Researcher: The target is an ASCH domain-containing protein from Bacteroidota: MKENLESVENLWNNFIETNPNNTNKDIPISFYFCDNKIDADECAELVIKGIKRATATSLWWFKKNNEQLPKIGDQYIITDWSGNAKAVIEATKIELVPYNEITSEFAEIEGEGDKSLEYWKKVHKDYYSREMEPFNEEFDENMIIVCEQFKVVYLK

The starting design is a 64-residue minibinder: MSSIELLRRQLKAAGDSEAVQALRARLDEIQAMLDAGATEEDLEDIFDEAFERLHKIQNAPGRR

This is the structural model for those sequences.
């Protein structure tokens, strides 16, 4: 655990040293994607390769966790499942879109699997269903998705 | 960086949920133990628990 958090601190410190406009910036939150090791590690690798350039967190999640919506320019540290730091990313575009109105263009930008809308919808429906199930809430095709596009601003 | 400094820096980014506030209070208790002469090795299990709590805070219901 301590070694993983040290990797996050090291990545951040290296990033701010190479970017003079970031002086005295507080370290942003670090996290892995998804809810299991295989998916989290795969998503981190896709980000590193420049293939995954978006994330699709449900509005339900923000409300449930009392989290503010992302803003353009927000930065995050992406880790693998074990907490090893992989990248600093920065939000570039945010759109609130009903699940049933997600486009094939967005699925391509998110870059997961075969990048098809069909794959995107299956994986995300399963994911949102799993996150809501402990609260006895069910998936709804009209639920709002916070579609966040991002760029990688620092790699190890 | 000491364990307590590391925990405080990263917890600062985690908002102000009840879990964050509770862990922050726990870190104050740990600091008091350190001030009283405990070493980080003396408190290894307590630090392991604190790191585990921070991990759960950072990765509560995961982002997709």
């Amino acid at each position: 655990m301590k070694e993983n958090l040290e990797s996050v601190e090291n990545l951040w410190n290296n990033f701010i040293e190479t970017n003079p406009n970031n002086t005295n910036k507080d370290i942003p939150i670090s996290f892995y994607f998804c809810d299991n090791k295989i998916d989290a590690d795969e998503c981190a690798e896709l980000v590193i390769k420049g293939i995954k350039r978006a994330t699709a967190t449900s509005l339900w999640w923000f409300k449930k966790n009392n989290e503010q919506l992302p803003k353009i320019g927000d930065q995050y540290i992406i880790t693998d499942w074990s907490g090893n730091a992989k990248a600093v990313i920065e939000a570039t575009k945010i759109e609130l879109v009903p699940y049933n109105e997600i486009t094939s263009e967005f699925a391509e930008i998110e870059g997961e699997g075969d990048k098809s809308l069909e794959y995107w919808k299956k994986v995300h429906k399963d994911y949102y269903s799993r996150e809501m199930e402990p609260f006895n809430e069910e998936f709804d095709e009209n639920m709002i998705i916070v579609c966040e596009q991002f760029k990688v601003v620092y790699l190890k | 960086m000491s364990s307590i400094e590391l925990l405080r820096r990263q917890l600062k980014a985690a908002g102000d949920s009840e879990a964050v506030q509770a862990l922050r209070a726990r870190l104050d208790e740990i600091q008091a133990m350190l001030d009283a002469g405990a070493t980080e090795e003396d408190l290894e299990d307590i630090f392991d628990e604190a790191f585990e709590r921070l991990h759960k805070i950072q990765n509560a219901p995961g982002r997709r």

Where do they meet?

Modeller: Binder helices 1 and 3 lie against target L5 and E9 and the target loop around I29 and Y32. The binder's tail reaches aromatic target residues F31, W61 and Y127, and acidic E112. Every structure and outcome here is predicted rather than measured. Each trial is compared with the parent sequence, the best design up to that point.

Researcher: Binder K12 forms a salt bridge with target D26, and A13 rests on target P28 and I29. Should K to T at position 12 and A to L at position 13 go into affinity maturation?

Modeller: No, they are predicted to undermine binding severely. No reliable pose emerges, but a lost charge pair or crowding by leucine could be responsible.

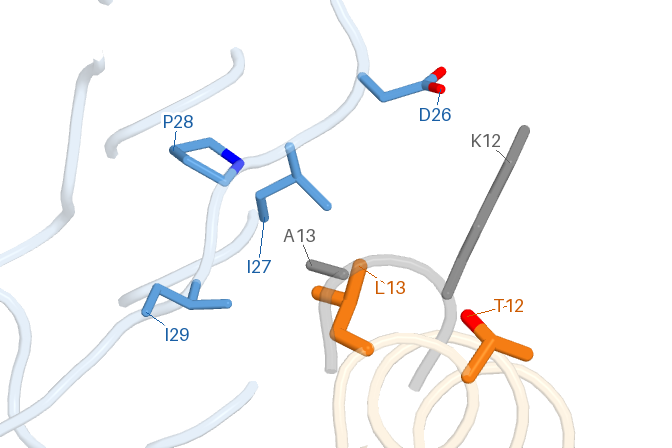
K to T at position 12 and A to L at position 13 near target D26 to I29, with old side chains gray, new ones orange and target residues blue. Throughout, dashed lines are the polar contacts of just the one model drawn; the text follows the consensus of the predictions, so the two can differ.

Researcher: Binder L6 touches target L5 and E9. Would L to P at position 6, with A to Y at position 13 beside target P28, keep, gain or lose binding?

Modeller: It is expected to lose a great deal, and its placement is uncertain. Proline may disrupt helix 1, and tyrosine may not fit.

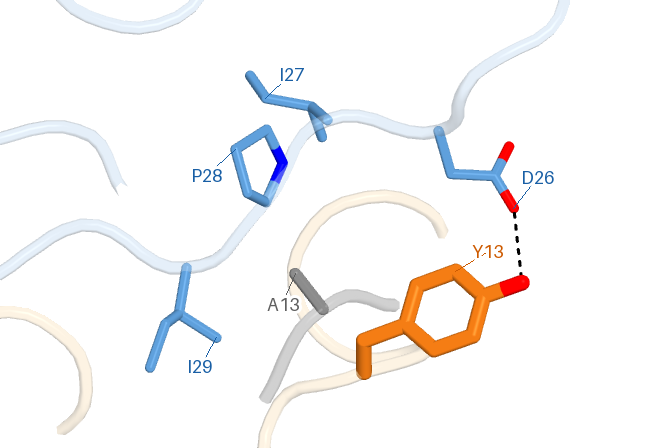
A to Y at position 13, near target P28 and I29.

Researcher: Binder S3 hydrogen-bonds to target K2, and R9 pairs with target E9. Would S to A at position 3 and R to I at position 9 cost grip?

Modeller: Yes, the predicted grip loosens sharply, with no dependable pose. Neither new side chain can make those polar contacts, a plausible cause.

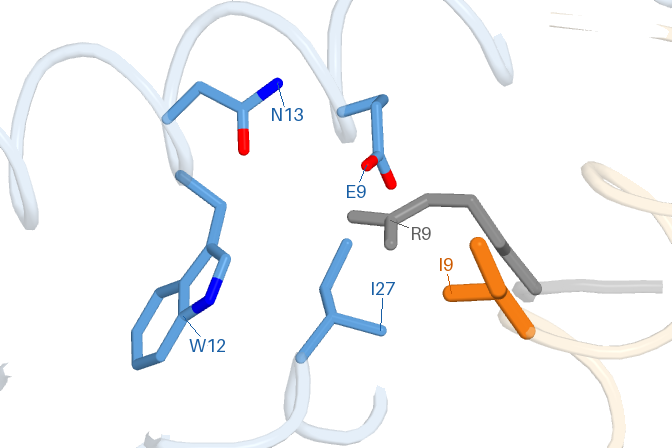
R to I at position 9, near target E9, W12 and N13.

Researcher: Binder F51 lies against target M1, K2 and L5. Could F to Y at position 51, with R to Q at position 9 opposite target E9, tighten the hold?

Modeller: No, the modelled hold is looser and the geometry unresolved. Glutamine lacks the charge, and tyrosine's hydroxyl may be costly to bury.

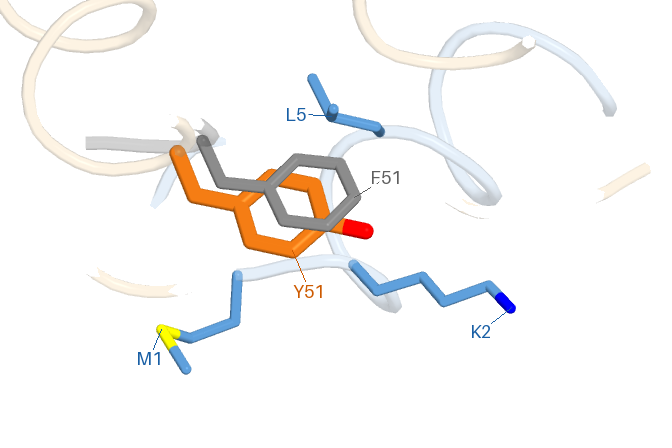
F to Y at position 51, near target M1, K2 and L5.

Researcher: Binder R64 pairs with target E112 and touches C34, H124 and Y127. How does R to K at position 64, with A to L at position 13 beside target P28, alter recognition?

Modeller: Predicted recognition worsens, with no trustworthy pose. The charge survives, so leucine's bulk or the loss of arginine's flat end group may matter.

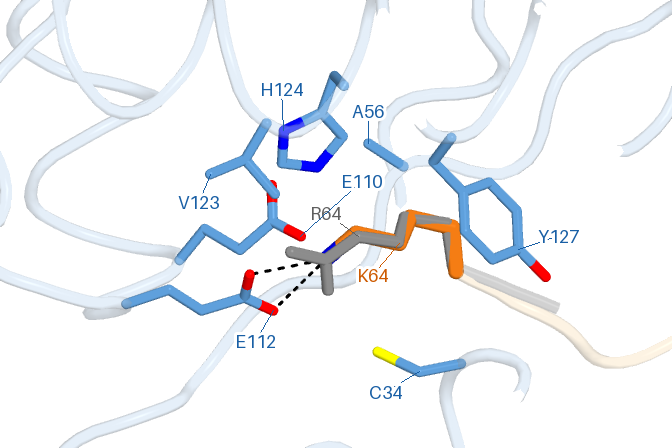
R to K at position 64, near target E110, E112 and H124.

Researcher: Binder H55 touches target M1, and P61 meets target W61. Do H to F at position 55 and P to H at position 61 give the target a stronger partner?

Modeller: Yes, a far stronger one is predicted, and both enter the parent sequence. F55 nestles against target Y32, S82 and G83. H61 keeps target W61, adding F135 and a backbone hydrogen bond to Y127. Broader packing probably helps, though neither substitution is isolated.

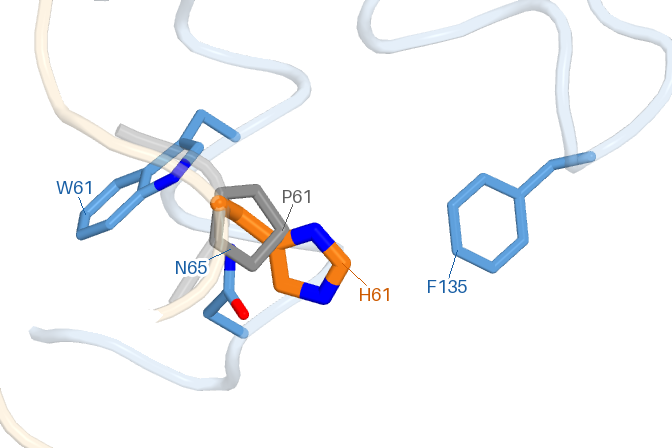
P to H at position 61, near target W61, N65 and F135.

Researcher: Binder I46 has no steady target contact, while H61 touches target W61 and F135. Should I to V at position 46 and H to I at position 61 go forward?

Modeller: They are optional: predicted binding is about the same, so the parent sequence stays. I61 keeps the backbone bond to target W61 and touches E131, suggesting histidine is not essential here.

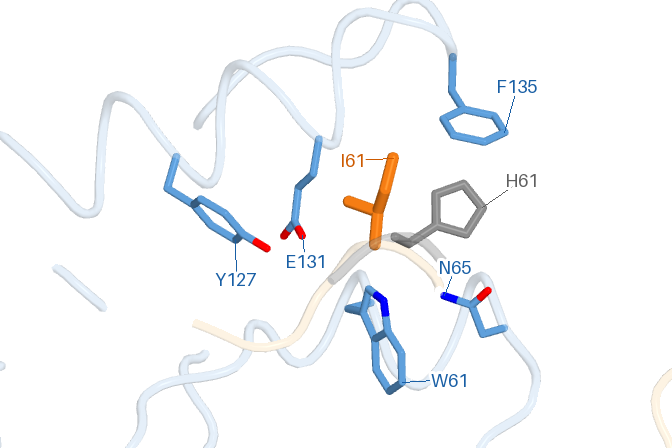
H to I at position 61, near target W61, E131 and F135.

Researcher: Binder G62 bonds through its backbone to target Y127, and R63 touches target F31 and W61. What should I expect for binding from G to R at position 62 and R to H at position 63?

Modeller: A predicted gain, and both are carried forward. R62 only grazes the target. H63 meets target F31 and F33, with backbone bonds to C34 and Y127. Binder R64 gains a salt bridge to target D39 and escapes the like charge of K52, so the benefit may come from resettling the tail.

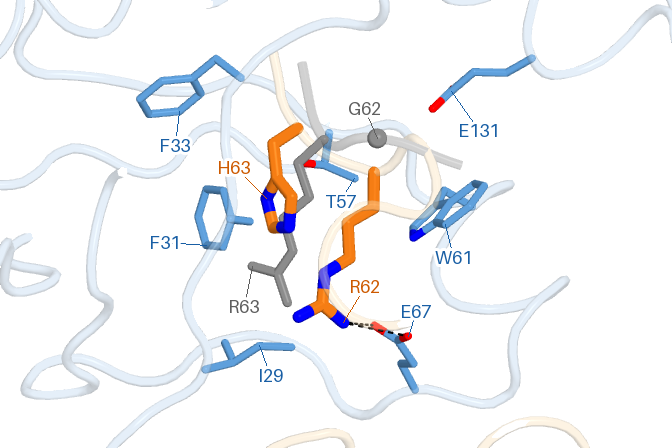
G to R at position 62 and R to H at position 63, near target F31, F33 and W61.

Researcher: Binder A60 brushes target W61, and H63 sits on target F31 and F33. Would A to P at position 60 and H to Y at position 63 loosen the grip?

Modeller: Yes, greatly, in the prediction. Yet P60 leans on target W61, and Y63 keeps histidine's contacts while adding target T55. The contacts don't explain the loss; proline might strain the end of helix 3.

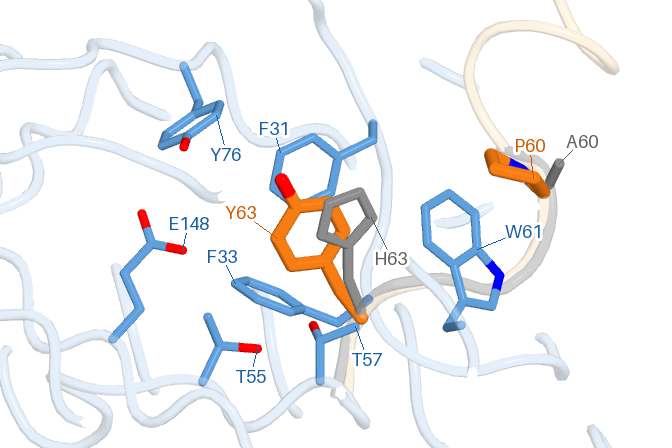
A to P at position 60 and H to Y at position 63, near target F31, F33, T55 and W61.

Researcher: Binder L6 now touches target K2, L5 and E9, and H61 touches target W61. Could L to H at position 6 and H to V at position 61 give a tighter hold?

Modeller: No, a much looser one is predicted, without a reliable pose. Position 61 tolerated isoleucine earlier, so suspicion falls more on polar histidine against target L5.

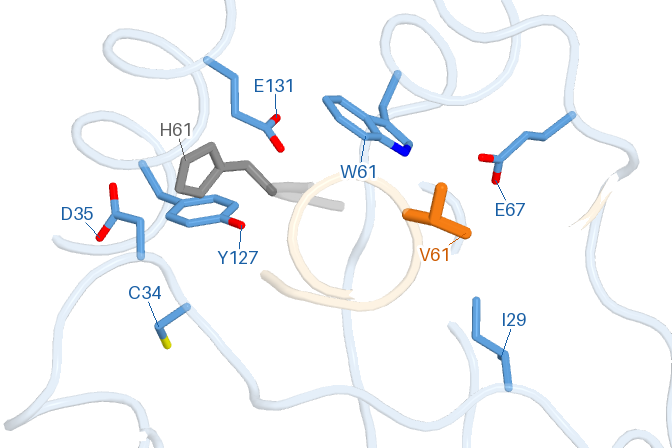
H to V at position 61, laid onto the earlier design's pose, near target W61, E67 and Y127.

Researcher: Binder R9 pairs with target E9, and R64 with target D39 and E112. How do R to Q at position 9 and R to S at position 64 alter recognition?

Modeller: Modelled recognition worsens greatly. Q9 turns to target D26 and I27, and S64 hydrogen-bonds to target E110 and H124. These neutral contacts apparently cannot replace the salt bridges and arginine's packing.

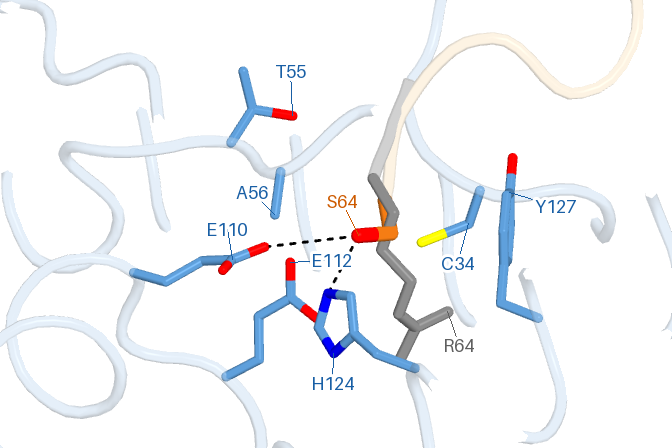
R to S at position 64, near target E110, E112 and H124.

Researcher: Binder V20, in helix 2, has no lasting target contact, and H63 rests on target F31 and F33. Do V to A at position 20 and H to R at position 63 make a stronger partner?

Modeller: Yes, a stronger one is computed, and both join the parent sequence. R63 keeps those aromatic contacts, forms salt bridges with target E67 and E148, and hydrogen-bonds to Y76. That likely drives the gain, although A20 may contribute. The starting R63 lacked these bridges, so its changed neighbours may matter.

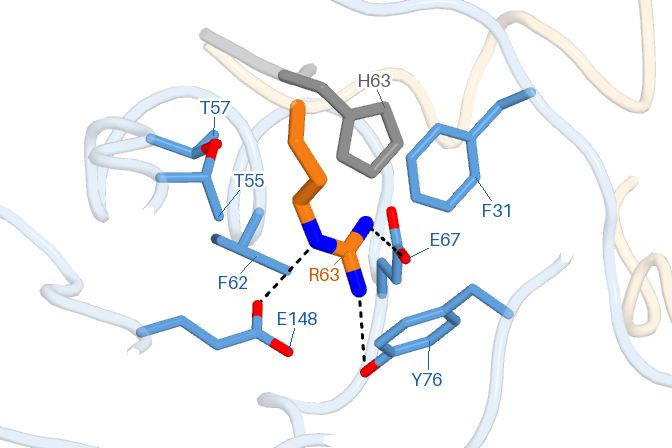
H to R at position 63, near target E67, Y76 and E148.

Researcher: Binder A14, in a loop, skims target I29. Binder R62 touches target Y32 and W61 and bonds to the backbone of C34. Should A to G at position 14 and R to V at position 62 go into maturation?

Modeller: No, predicted binding falls steeply. V62 shifts to target C34, D35 and Y127, and binder A60 loses its backbone bond to target W61. Valine may misplace the tail, or glycine may slacken its loop.

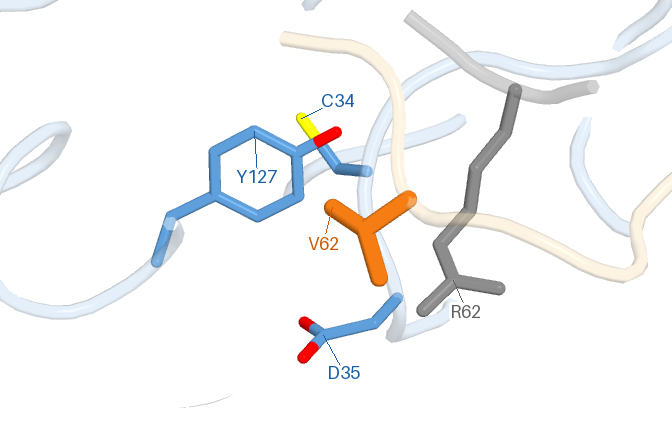
R to V at position 62, with the old binder laid onto the new pose, near target C34, D35 and Y127.

Researcher: Binder A13 fits against target P28 and I29, and L54 against target L5. Would A to M at position 13 and L to A at position 54 keep, gain or lose binding?

Modeller: A large loss is expected. M13 moves to target D26 and I27, while A54 hardly reaches target L5. One site probably becomes overfilled and the other underfilled.

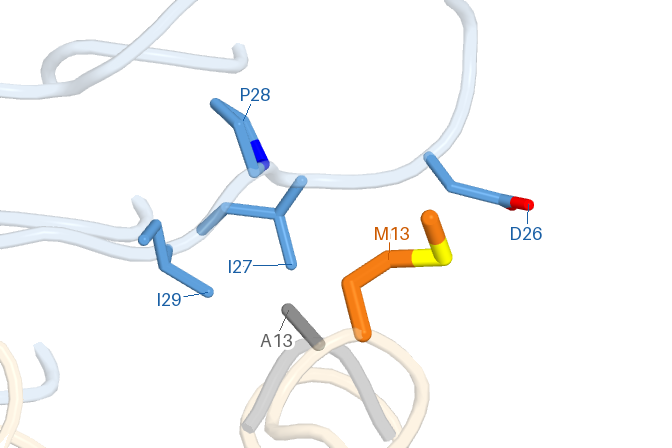
A to M at position 13, near target D26 to I29.

Researcher: The backbone of binder A60 bonds to target W61 and N65, and H61 contacts target I29 and E67. Would A to R at position 60 and H to F at position 61 lose grip?

Modeller: Yes, the modelled grip loosens. R60 pairs with target E67 and F61 touches target D35, but binder R62 loses target Y32 and its bond to C34. The new salt bridge may not repay that rearrangement.

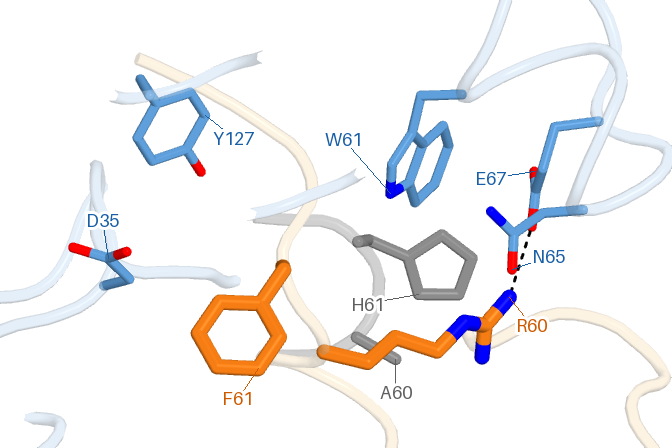
A to R at position 60 and H to F at position 61, with the old binder laid onto the new pose, near target D35, W61 and E67.

Researcher: Binder A14 lightly touches target I29, and F55 spans target M1, Y32, S82 and G83. Could A to G at position 14 and F to L at position 55 tighten the hold?

Modeller: No, the predicted hold is far looser. G14 has no steady contact, and L55 retains only target M1. Leucine seems too small for this patch, though glycine may share the blame.

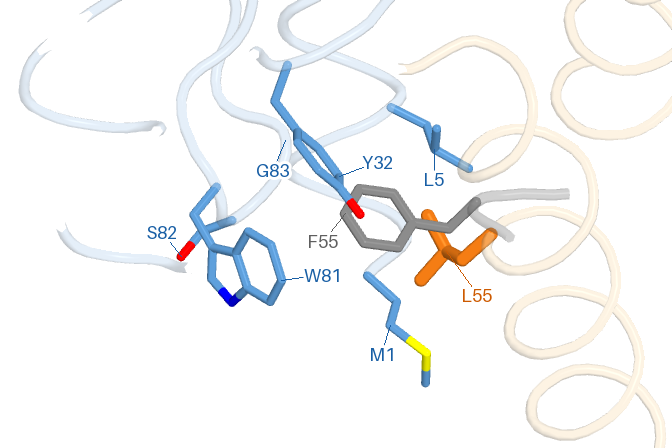
F to L at position 55, near target M1, Y32, S82 and G83.

Researcher: Binder R9 pairs with target E9, while N59 touches target F31 and bonds to the backbone of Y32. Do R to N at position 9 and N to Y at position 59 make a stronger partner?

Modeller: No, a much weaker one is predicted. N9 touches target E9 without a salt bridge, and Y59 moves to target W61. Losing both polar anchors is the likely cause.

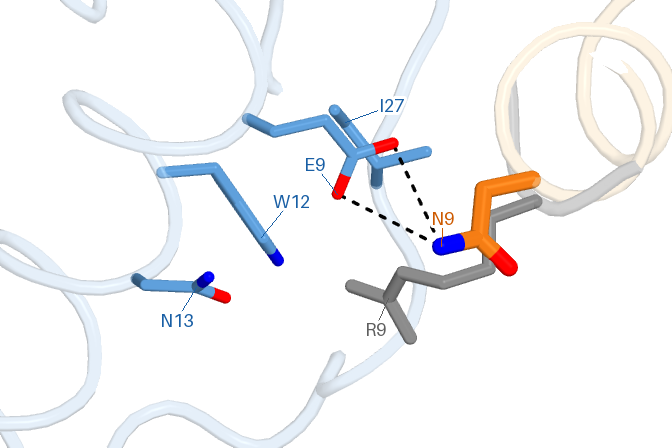
R to N at position 9, near target E9, W12 and N13.

Researcher: Which design comes out best overall?

Modeller: The one combining V to A at position 20, H to F at position 55, P to H at position 61 and G to R at position 62. It has a confidently modelled interface and is predicted to bind far better than the start: MSSIELLRRQLKAAGDSEAAQALRARLDEIQAMLDAGATEEDLEDIFDEAFERLFKIQNAHRRR

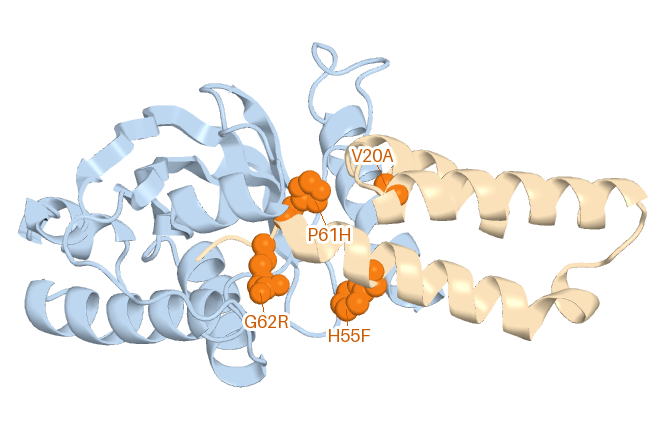
The whole final complex, with the target pale blue, the binder pale orange and side chains that differ from the start as orange spheres.

Researcher: What does this target want from a binder?

Modeller: Substitutions came in pairs, so individual preferences are inferences. On helix 1, the predictions favor nonpolar L6 against target L5, positive R9 and K12 opposite target E9 and D26, and small A13 beside target P28. On helix 3, they favor hydrophobic F51 and L54 over target L5, aromatic F55 against target Y32, S82 and G83, and compact, polar N59 at the backbone of target Y32.

Position 61 accepted histidine or isoleucine in one setting. In the tail, the predictions favor arginines, which can both pack against rings and make polar bonds: R62 by target Y32 and W61, R63 reaching target E67 and E148, and R64 reaching target E110 and E112. They disfavor bulk at position 13, proline at 6 or 60, glycine at 14, smaller side chains at 54 or 55, and losing arginine at 9, 62 or 64.